Biochemist: The target is a hemerythrin family protein from Syntrophales: MAGIPHLQWSQSLSVRVDGIDAQHKKLFEITNHLIDVFEAGSGDFLTVISELVEYTTVHFHDEQMVMMNAKFPGLAPHTAEHDKFIAKVEEFLQAYGEGRSDTGSTMVVFLKDWLFAHTSGLDMEYAQFLAKNSAKTKAF

The starting design is a 63-residue minibinder: EEEFLEALKELFRRLRERMGKDNEAELIEILREVFRIMSKWMKDYFKKEKKKRRRRRRRRRRQ

Structure prediction before any mutation:
């Protein structure tokens, strides 16, 4: 049986903000590491989850700052999607801690799918806004 | 902003120190609590920042 496929970053995912692109690449790396430790049955699973949670929080903060600084009108609905992600991960962690079967695999697939869909979809909205408004400020 | 990021790093440093020593259920609950705290901090930070920027715009319009 094929395992959970890894995320692959490509130039088509660039939001044309170097700092954010670097963070997206790092999130892909952490998520792929999570997939690997999950499929190996490694005791490192919670450690890698903690790395993902920490980095995601940093990333969401920085991404929202980019949108706020650019006066992107879609900041509020974009922030709401970040909040939904956080709430969903919290739900998965609760279910995982209660010993519900298959919650680990469901969580990993959700994280992988969400991250790709978010970077390829919603993030492009602010990327296009920045490009049209010729924002010169490098977002960190 | 820097205070927020430093507090975040410290919370995760403390969490990781416990990962080799506590049972899994306890660590999961701590992780959930840390995540909830960080989410609240971030919401509060951006709420304050938005209000601060709105106040500066109103002052300039009145002058």
């Amino acid at each position: 049986m094929a395992g959970i496929p890894h995320l692959q970053w490509s130039q088509s995912l660039s939001v044309r903000v170097d700092g954010i692109d670097a963070q997206h690449k790092k999130l892909f790396e952490i998520t792929n590491h999570l997939i690997d430790v999950f499929e190996a049955g490694s005791g490192d699973f919670l450690t890698v989850i903690s790395e993902l949670v920490e980095y995601t929080t940093v990333h969401f903060h920085d991404e929202q700052m980019v949108m706020m600084n650019a006066k992107f009108p879609g900041l509020a609905p974009h922030t709401a999607e970040h909040d939904k992600f956080i709430a969903k991960v919290e739900e998965f962690l609760q279910a995982y801690g209660e010993g519900r079967s298959d919650t680990g695999s469901t969580m990993v697939v959700f994280l992988k799918d969400w991250l790709f869909a978010h970077t390829s979809g919603l993030d492009m909205e602010y990327a296009q806004f920045l490009a049209k408004n010729s924002a010169k400020t490098k977002a960190f | 902003e820097e205070e927020f990021l430093e507090a975040l790093k410290e919370l995760f440093r403390r969490l990781r120190e416990r990962m080799g020593k506590d049972n899994e259920a306890e660590l999961i609950e701590i992780l959930r609590e840390v995540f909830r705290i960080m989410s609240k901090w971030m919401k509060d930070y951006f709420k304050k920042e938005k209000k601060k920027r709105r106040r500066r715009r109103r002052r300039r319009r009145r002058q």

Where does it sit?

Structural biologist: Its two helices lie on a helical face of the target that includes nonpolar L46, V53, I86 and L93, acidic E54, D83 and E90, and, toward one end, H61 and M68. All the structures and binding outcomes we discuss are computed, not measured.

Biochemist: The first round swaps binder residues with E1I, F35W and E49W. E1 touches target H61, F35 target V53, I86 and V89, and E49 target M68. Tighter, looser, or the same?

Structural biologist: Looser, by prediction, and with no reliable pose to explain why. The start remains our working design.

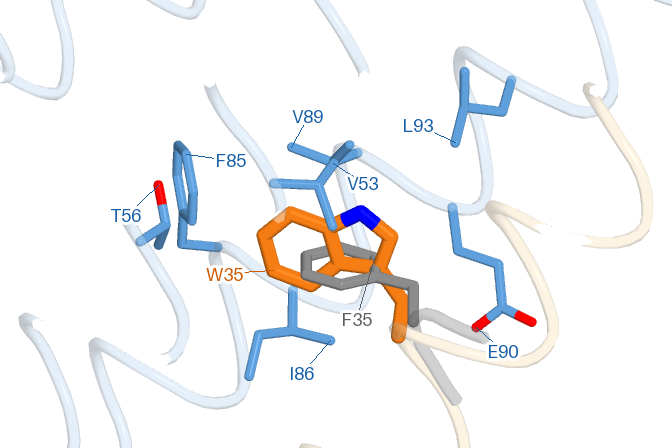
F35W near target V53, I86 and V89, with the old side chain gray, the new one orange and target residues blue. Only one of the repeated predictions is pictured each time, with dashes for its possible hydrogen bonds; only those that persist from model to model count as bonds in the text.

Biochemist: Binder I28 meets target L46, L93, Y96 and G97, while R32 touches target L93 and hydrogen-bonds to Q94 and the E90 backbone. Do I28M and R32A cost us anything?

Structural biologist: No, predicted binding holds, though neither swap is kept. M28 meets target F45, L46 and Y96, and A32 retains only target L93. New contacts nearby may offset the lost hydrogen bonds.

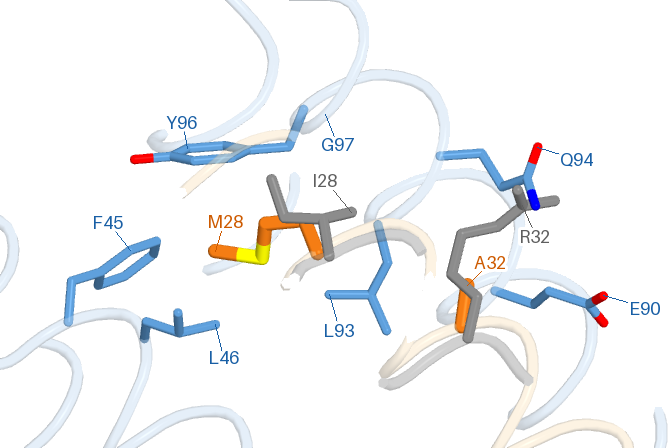
I28M and R32A with target L46, L93, Q94 and Y96.

Biochemist: Binder S39 rests against target I86. Verdict on S39R?

Structural biologist: Beneficial, as modelled. Arginine touches target I86 and A87 and forms a salt bridge with D83. Its long stem probably covers the nonpolar surface while its charged tip reaches the acid. It joins the working design.

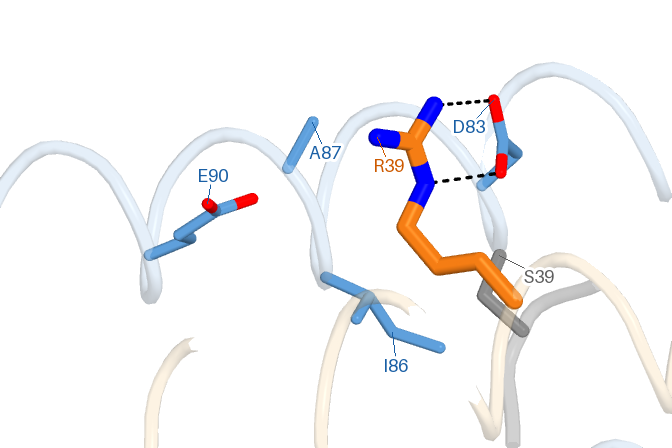
S39R with target D83, I86 and A87.

Biochemist: Binder F35 now sits against target V53, V89, E90 and L93, and R53 touches target M68 and hydrogen-bonds to N69. Do F35E and R53Y reduce affinity?

Structural biologist: Yes, predicted affinity falls sharply, so both are dropped. No dependable pose emerges. Burying a carboxylate in a largely nonpolar patch is a plausible cause, but the swaps aren't separated.

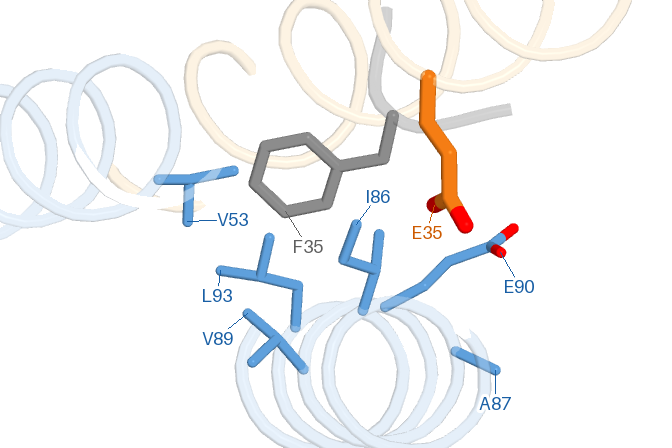
F35E laid onto the earlier pose, with target V53, V89 and L93.

Biochemist: Binder F12 touches target S50 and E54, and E24 touches target L46. Tighter or looser after F12H and E24W?

Structural biologist: Neither, really, in the prediction, and the working design stands. The pose shifts: W24 spreads across target F45, L46, I49, L93, Y96 and G97, while H12 keeps only target E54. A gain and a loss might be cancelling.

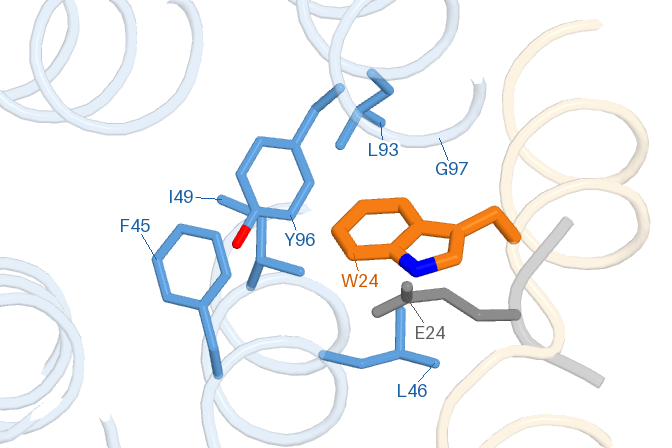
E24W with target L46, L93 and Y96, the old binder laid onto the new pose.

Biochemist: Binder F4 leans on target H61, and R39 pairs with target D83. How does F4I with R39K rank against the working design?

Structural biologist: Far below it in predicted binding, so neither stays. Lysine keeps the charge but has less reach and fewer hydrogen-bonding options, and isoleucine lacks the ring. Without a trustworthy pose, either could be responsible.

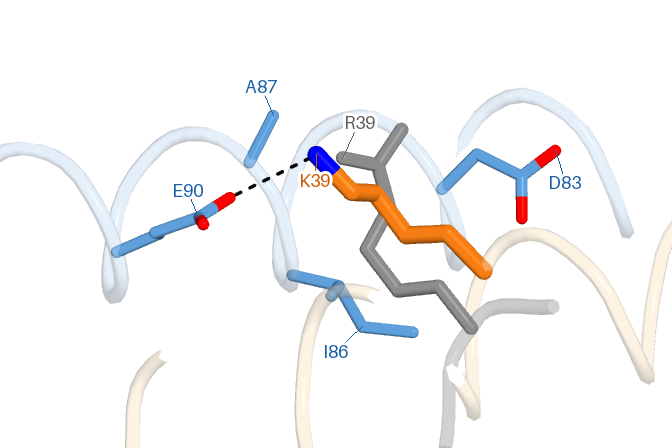
R39K with target D83, I86 and A87.

Biochemist: Binder R16 hydrogen-bonds to target S50, touches E51 and forms a salt bridge with E54. Your call on R16H: tighter, looser, or the same?

Structural biologist: Looser, as computed, so R16 stays. Histidine makes no lasting target contact. Shorter and mostly uncharged, it presumably cannot engage that acidic patch.

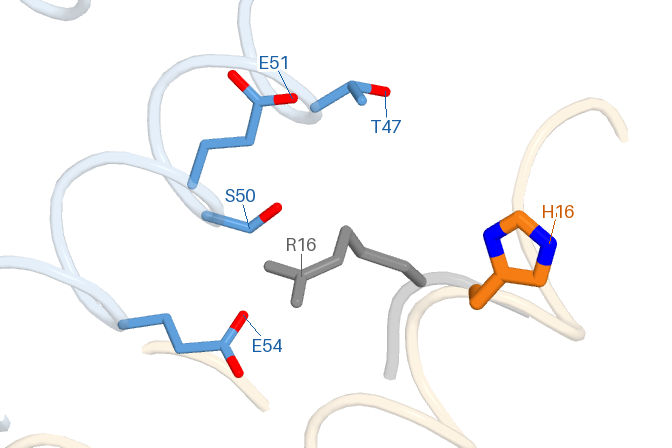
R16H with target S50, E51 and E54.

Biochemist: Binder L8 touches target T57, and M42 touches target T57, F60 and H61. Do L8R and M42L cost any binding?

Structural biologist: No, they gain predicted binding, and both carry forward. The binder shifts, placing R8 against target V58 and L42 against target Q64 and T79, while binder E1 gains a hydrogen bond to target H61. The new seating may explain the gain, but neither swap can be credited alone.

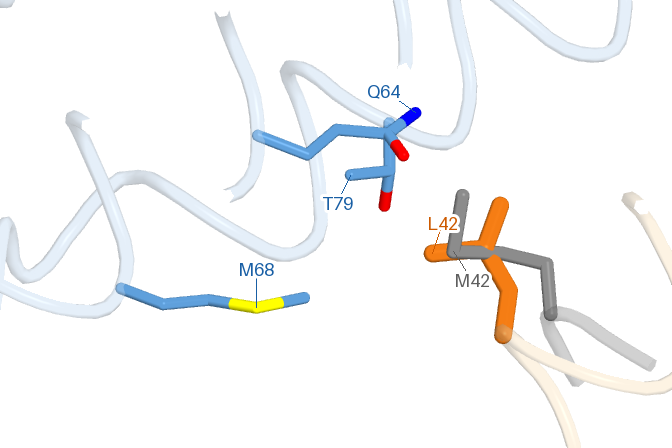
M42L with target Q64, M68 and T79, the old binder laid onto the new pose.

Biochemist: Binder K21 has no stable partner, F35 contacts target V53, T57, I86, V89 and E90, and F46 contacts target L75 and A76. Verdict on K21N, F35L and F46L?

Structural biologist: Neutral, by prediction, so the set isn't adopted. N21 remains unengaged, L35 keeps those partners except target T57, and the binder's L46 meets target A76 and T79. Leucine seems an adequate substitute for both rings.

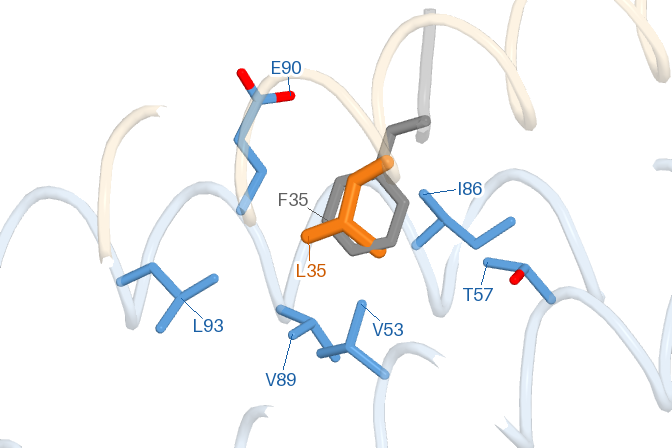
F35L with target V53, T57, I86 and V89.

Biochemist: This round combines F35L and F46L with Y45A. The phenylalanines start with the same partners, and binder Y45 touches target M68 and L75. Does affinity drop?

Structural biologist: No, predicted affinity rises, and all three enter the working design. L35 sits as in the previous round, A45 keeps target M68, and the binder's L46 reaches target L75 as well as A76 and T79. Trimming the tyrosine may let that leucine settle, although the two rounds also differ by K21N.

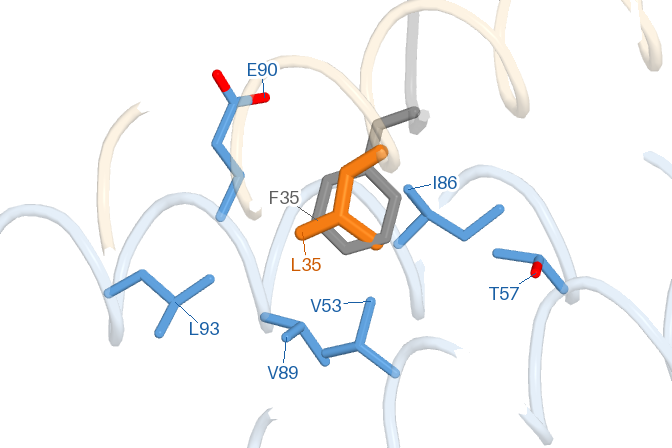
F35L with target V53, I86, V89 and E90.

Biochemist: Binder E24 touches target L46, W41 lies across target H61, Q64 and M65, and R59 has no regular contact. Tighter or looser after E24R, W41E and R59I?

Structural biologist: Looser, as modelled, and none is kept. R24 adds a hydrogen bond to the target's Y96 backbone, I59 stays free, and E41 only grazes target H61. Binder E1, F4 and L5 also lose interactions with that histidine. Removing tryptophan's broad surface is the likeliest cause.

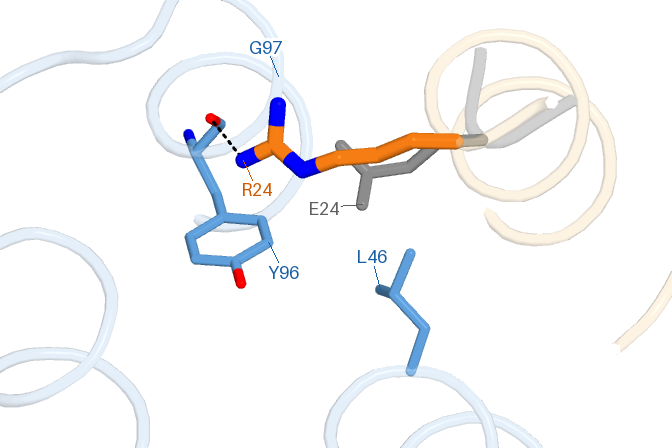
E24R with target L46, Y96 and G97.

Biochemist: Binder F12 rests on target E54, while R53 touches target K71 and hydrogen-bonds to the F72 backbone. Where does F12Y with R53E rank?

Structural biologist: Below the working design in predicted binding, so both go. Y12 adds a hydrogen bond to target E54, but E53 loses hold of the target. The new bond may not repay the loss of arginine's contacts.

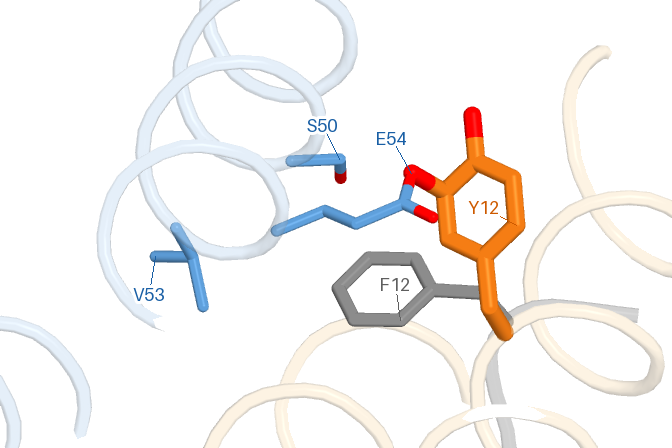
F12Y with target S50, V53 and E54.

Biochemist: Next come R39L, R53L and R58G. Binder R39 bridges to target D83 and touches I86 and A87, R53 holds target K71 and F72, and R58 has no steady partner. Tighter, looser, or unchanged?

Structural biologist: Looser, by prediction, so the arginines stay. L39 touches target D83 and I86 without a salt bridge, L53 moves to target M68, and G58 remains unengaged. Losing those polar interactions probably matters, though the blame can't be divided.

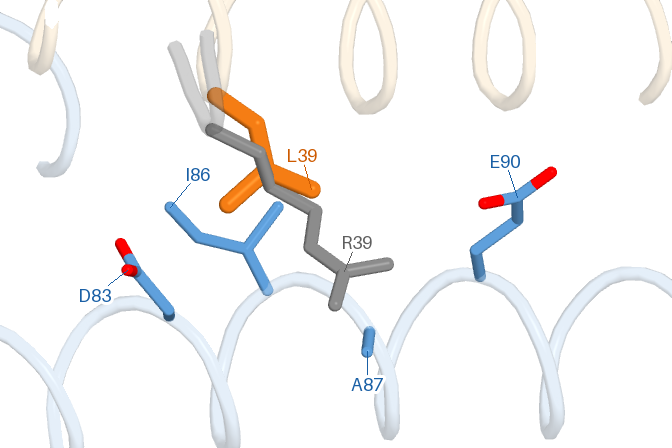
R39L with target D83, I86 and A87.

Biochemist: Binder L27 touches target L46, and L31 touches target S50, V53 and L93. Is there a cost to L27V with L31M?

Structural biologist: No, computed binding improves, and both are kept. V27 still meets target L46, while M31 keeps leucine's partners and adds target L46 and I49. Flexible methionine may fill this nonpolar hollow better, though its effect isn't isolated.

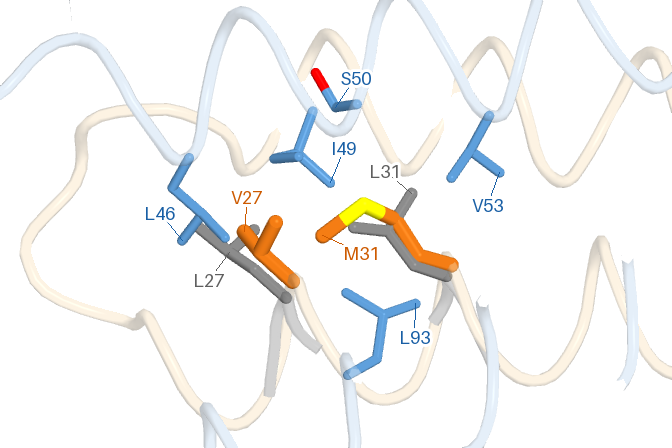
L31M and L27V with target L46, I49, V53 and L93.

Biochemist: Binder L5 touches target H61, and L42 touches target Q64, T79 and H82. Verdict on L5T and L42P?

Structural biologist: Strongly detrimental, as predicted, and both are discarded. T5 loses its target contact, and P42 keeps only target Q64 and T79. Proline lacks the backbone hydrogen a helix needs, so it may distort the second helix while the first also loses contacts.

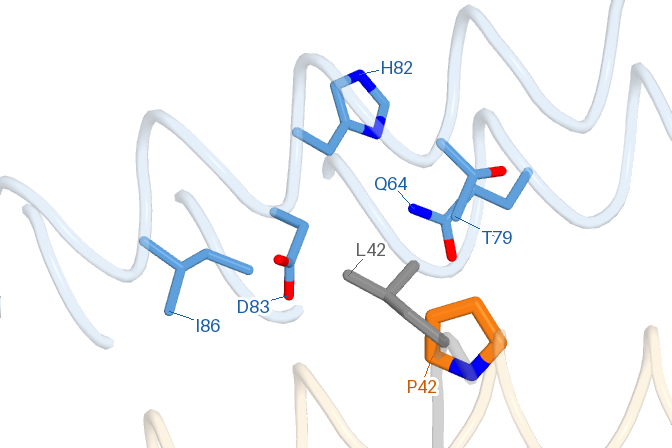
L42P with target Q64, T79 and H82.

Biochemist: Binder E24 touches target L46, and M31 nestles among target L46, I49, S50, V53 and L93. Do E24D and M31F reduce affinity?

Structural biologist: Yes, expected affinity drops steeply, so neither is taken up. The shorter D24 just brushes target L46, and F31 loses target L46 and V53. A rigid ring may fit poorly where methionine bends, though aspartate could contribute.

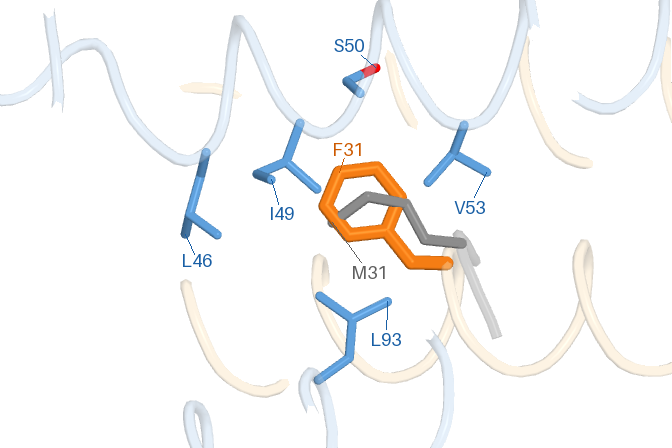
M31F with target L46, I49, V53 and L93.

Biochemist: Binder K50 only skims target A76. Tighter or looser after K50R?

Structural biologist: Neither, by prediction, so lysine stays. Arginine skims the same residue, probably too far out at the rim to matter.

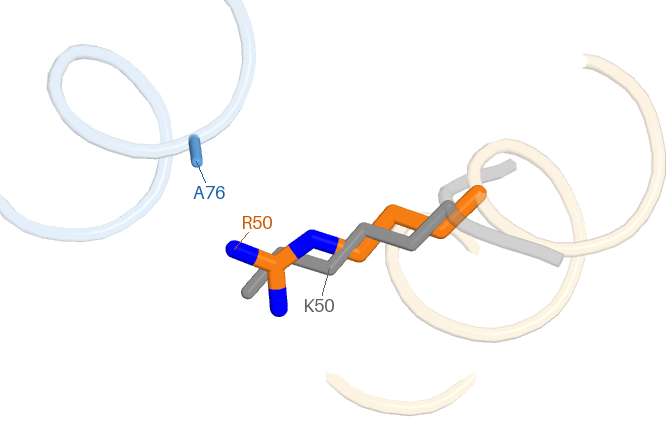
K50R with target A76.

Biochemist: Which design comes out best overall?

Structural biologist: The one carrying L8R, L27V, L31M, F35L, S39R, M42L, Y45A and F46L. Its predicted binding is far better than the start's, and its interface is modelled with confidence: EEEFLEARKELFRRLRERMGKDNEAEVIEIMREVLRIMRKWLKDALKKEKKKRRRRRRRRRRQ

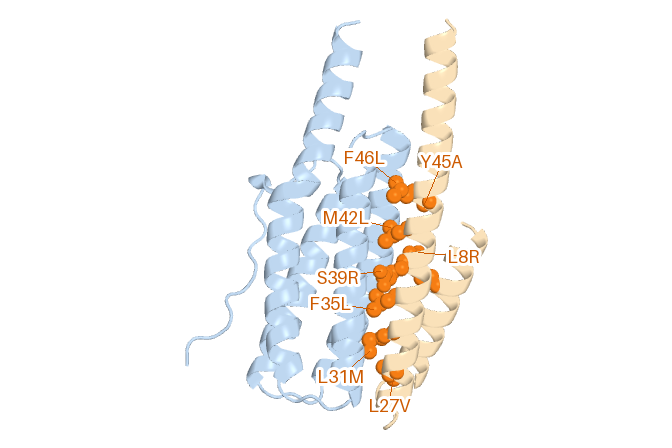
The final complex, with the target pale blue, the binder pale orange and side chains that differ from the start as orange spheres.

Biochemist: So what does this target want from a binder?

Structural biologist: The predictions favor a nonpolar core of moderately sized side chains: binder M31 among target L46, I49, V53 and L93, and binder L35 against target V53, I86 and V89. Farther along, they favor leucines at binder positions 42 and 46 near target T79, a small residue at 45, and the broad binder W41 over target H61 and M65.

Around that core they favor arginines, with binder R39 pairing with target D83 and binder R16 with target E54. Those two rest on single swaps, whereas the other preferences, including binder R53 at the target's F72 backbone, are inferred from combinations.

They disfavor variants with acids at binder positions 35, 41 or 53, tryptophan at 35, phenylalanine at 31, proline at 42, or shorter replacements for those arginines. Extra contacts alone don't ensure better predicted binding.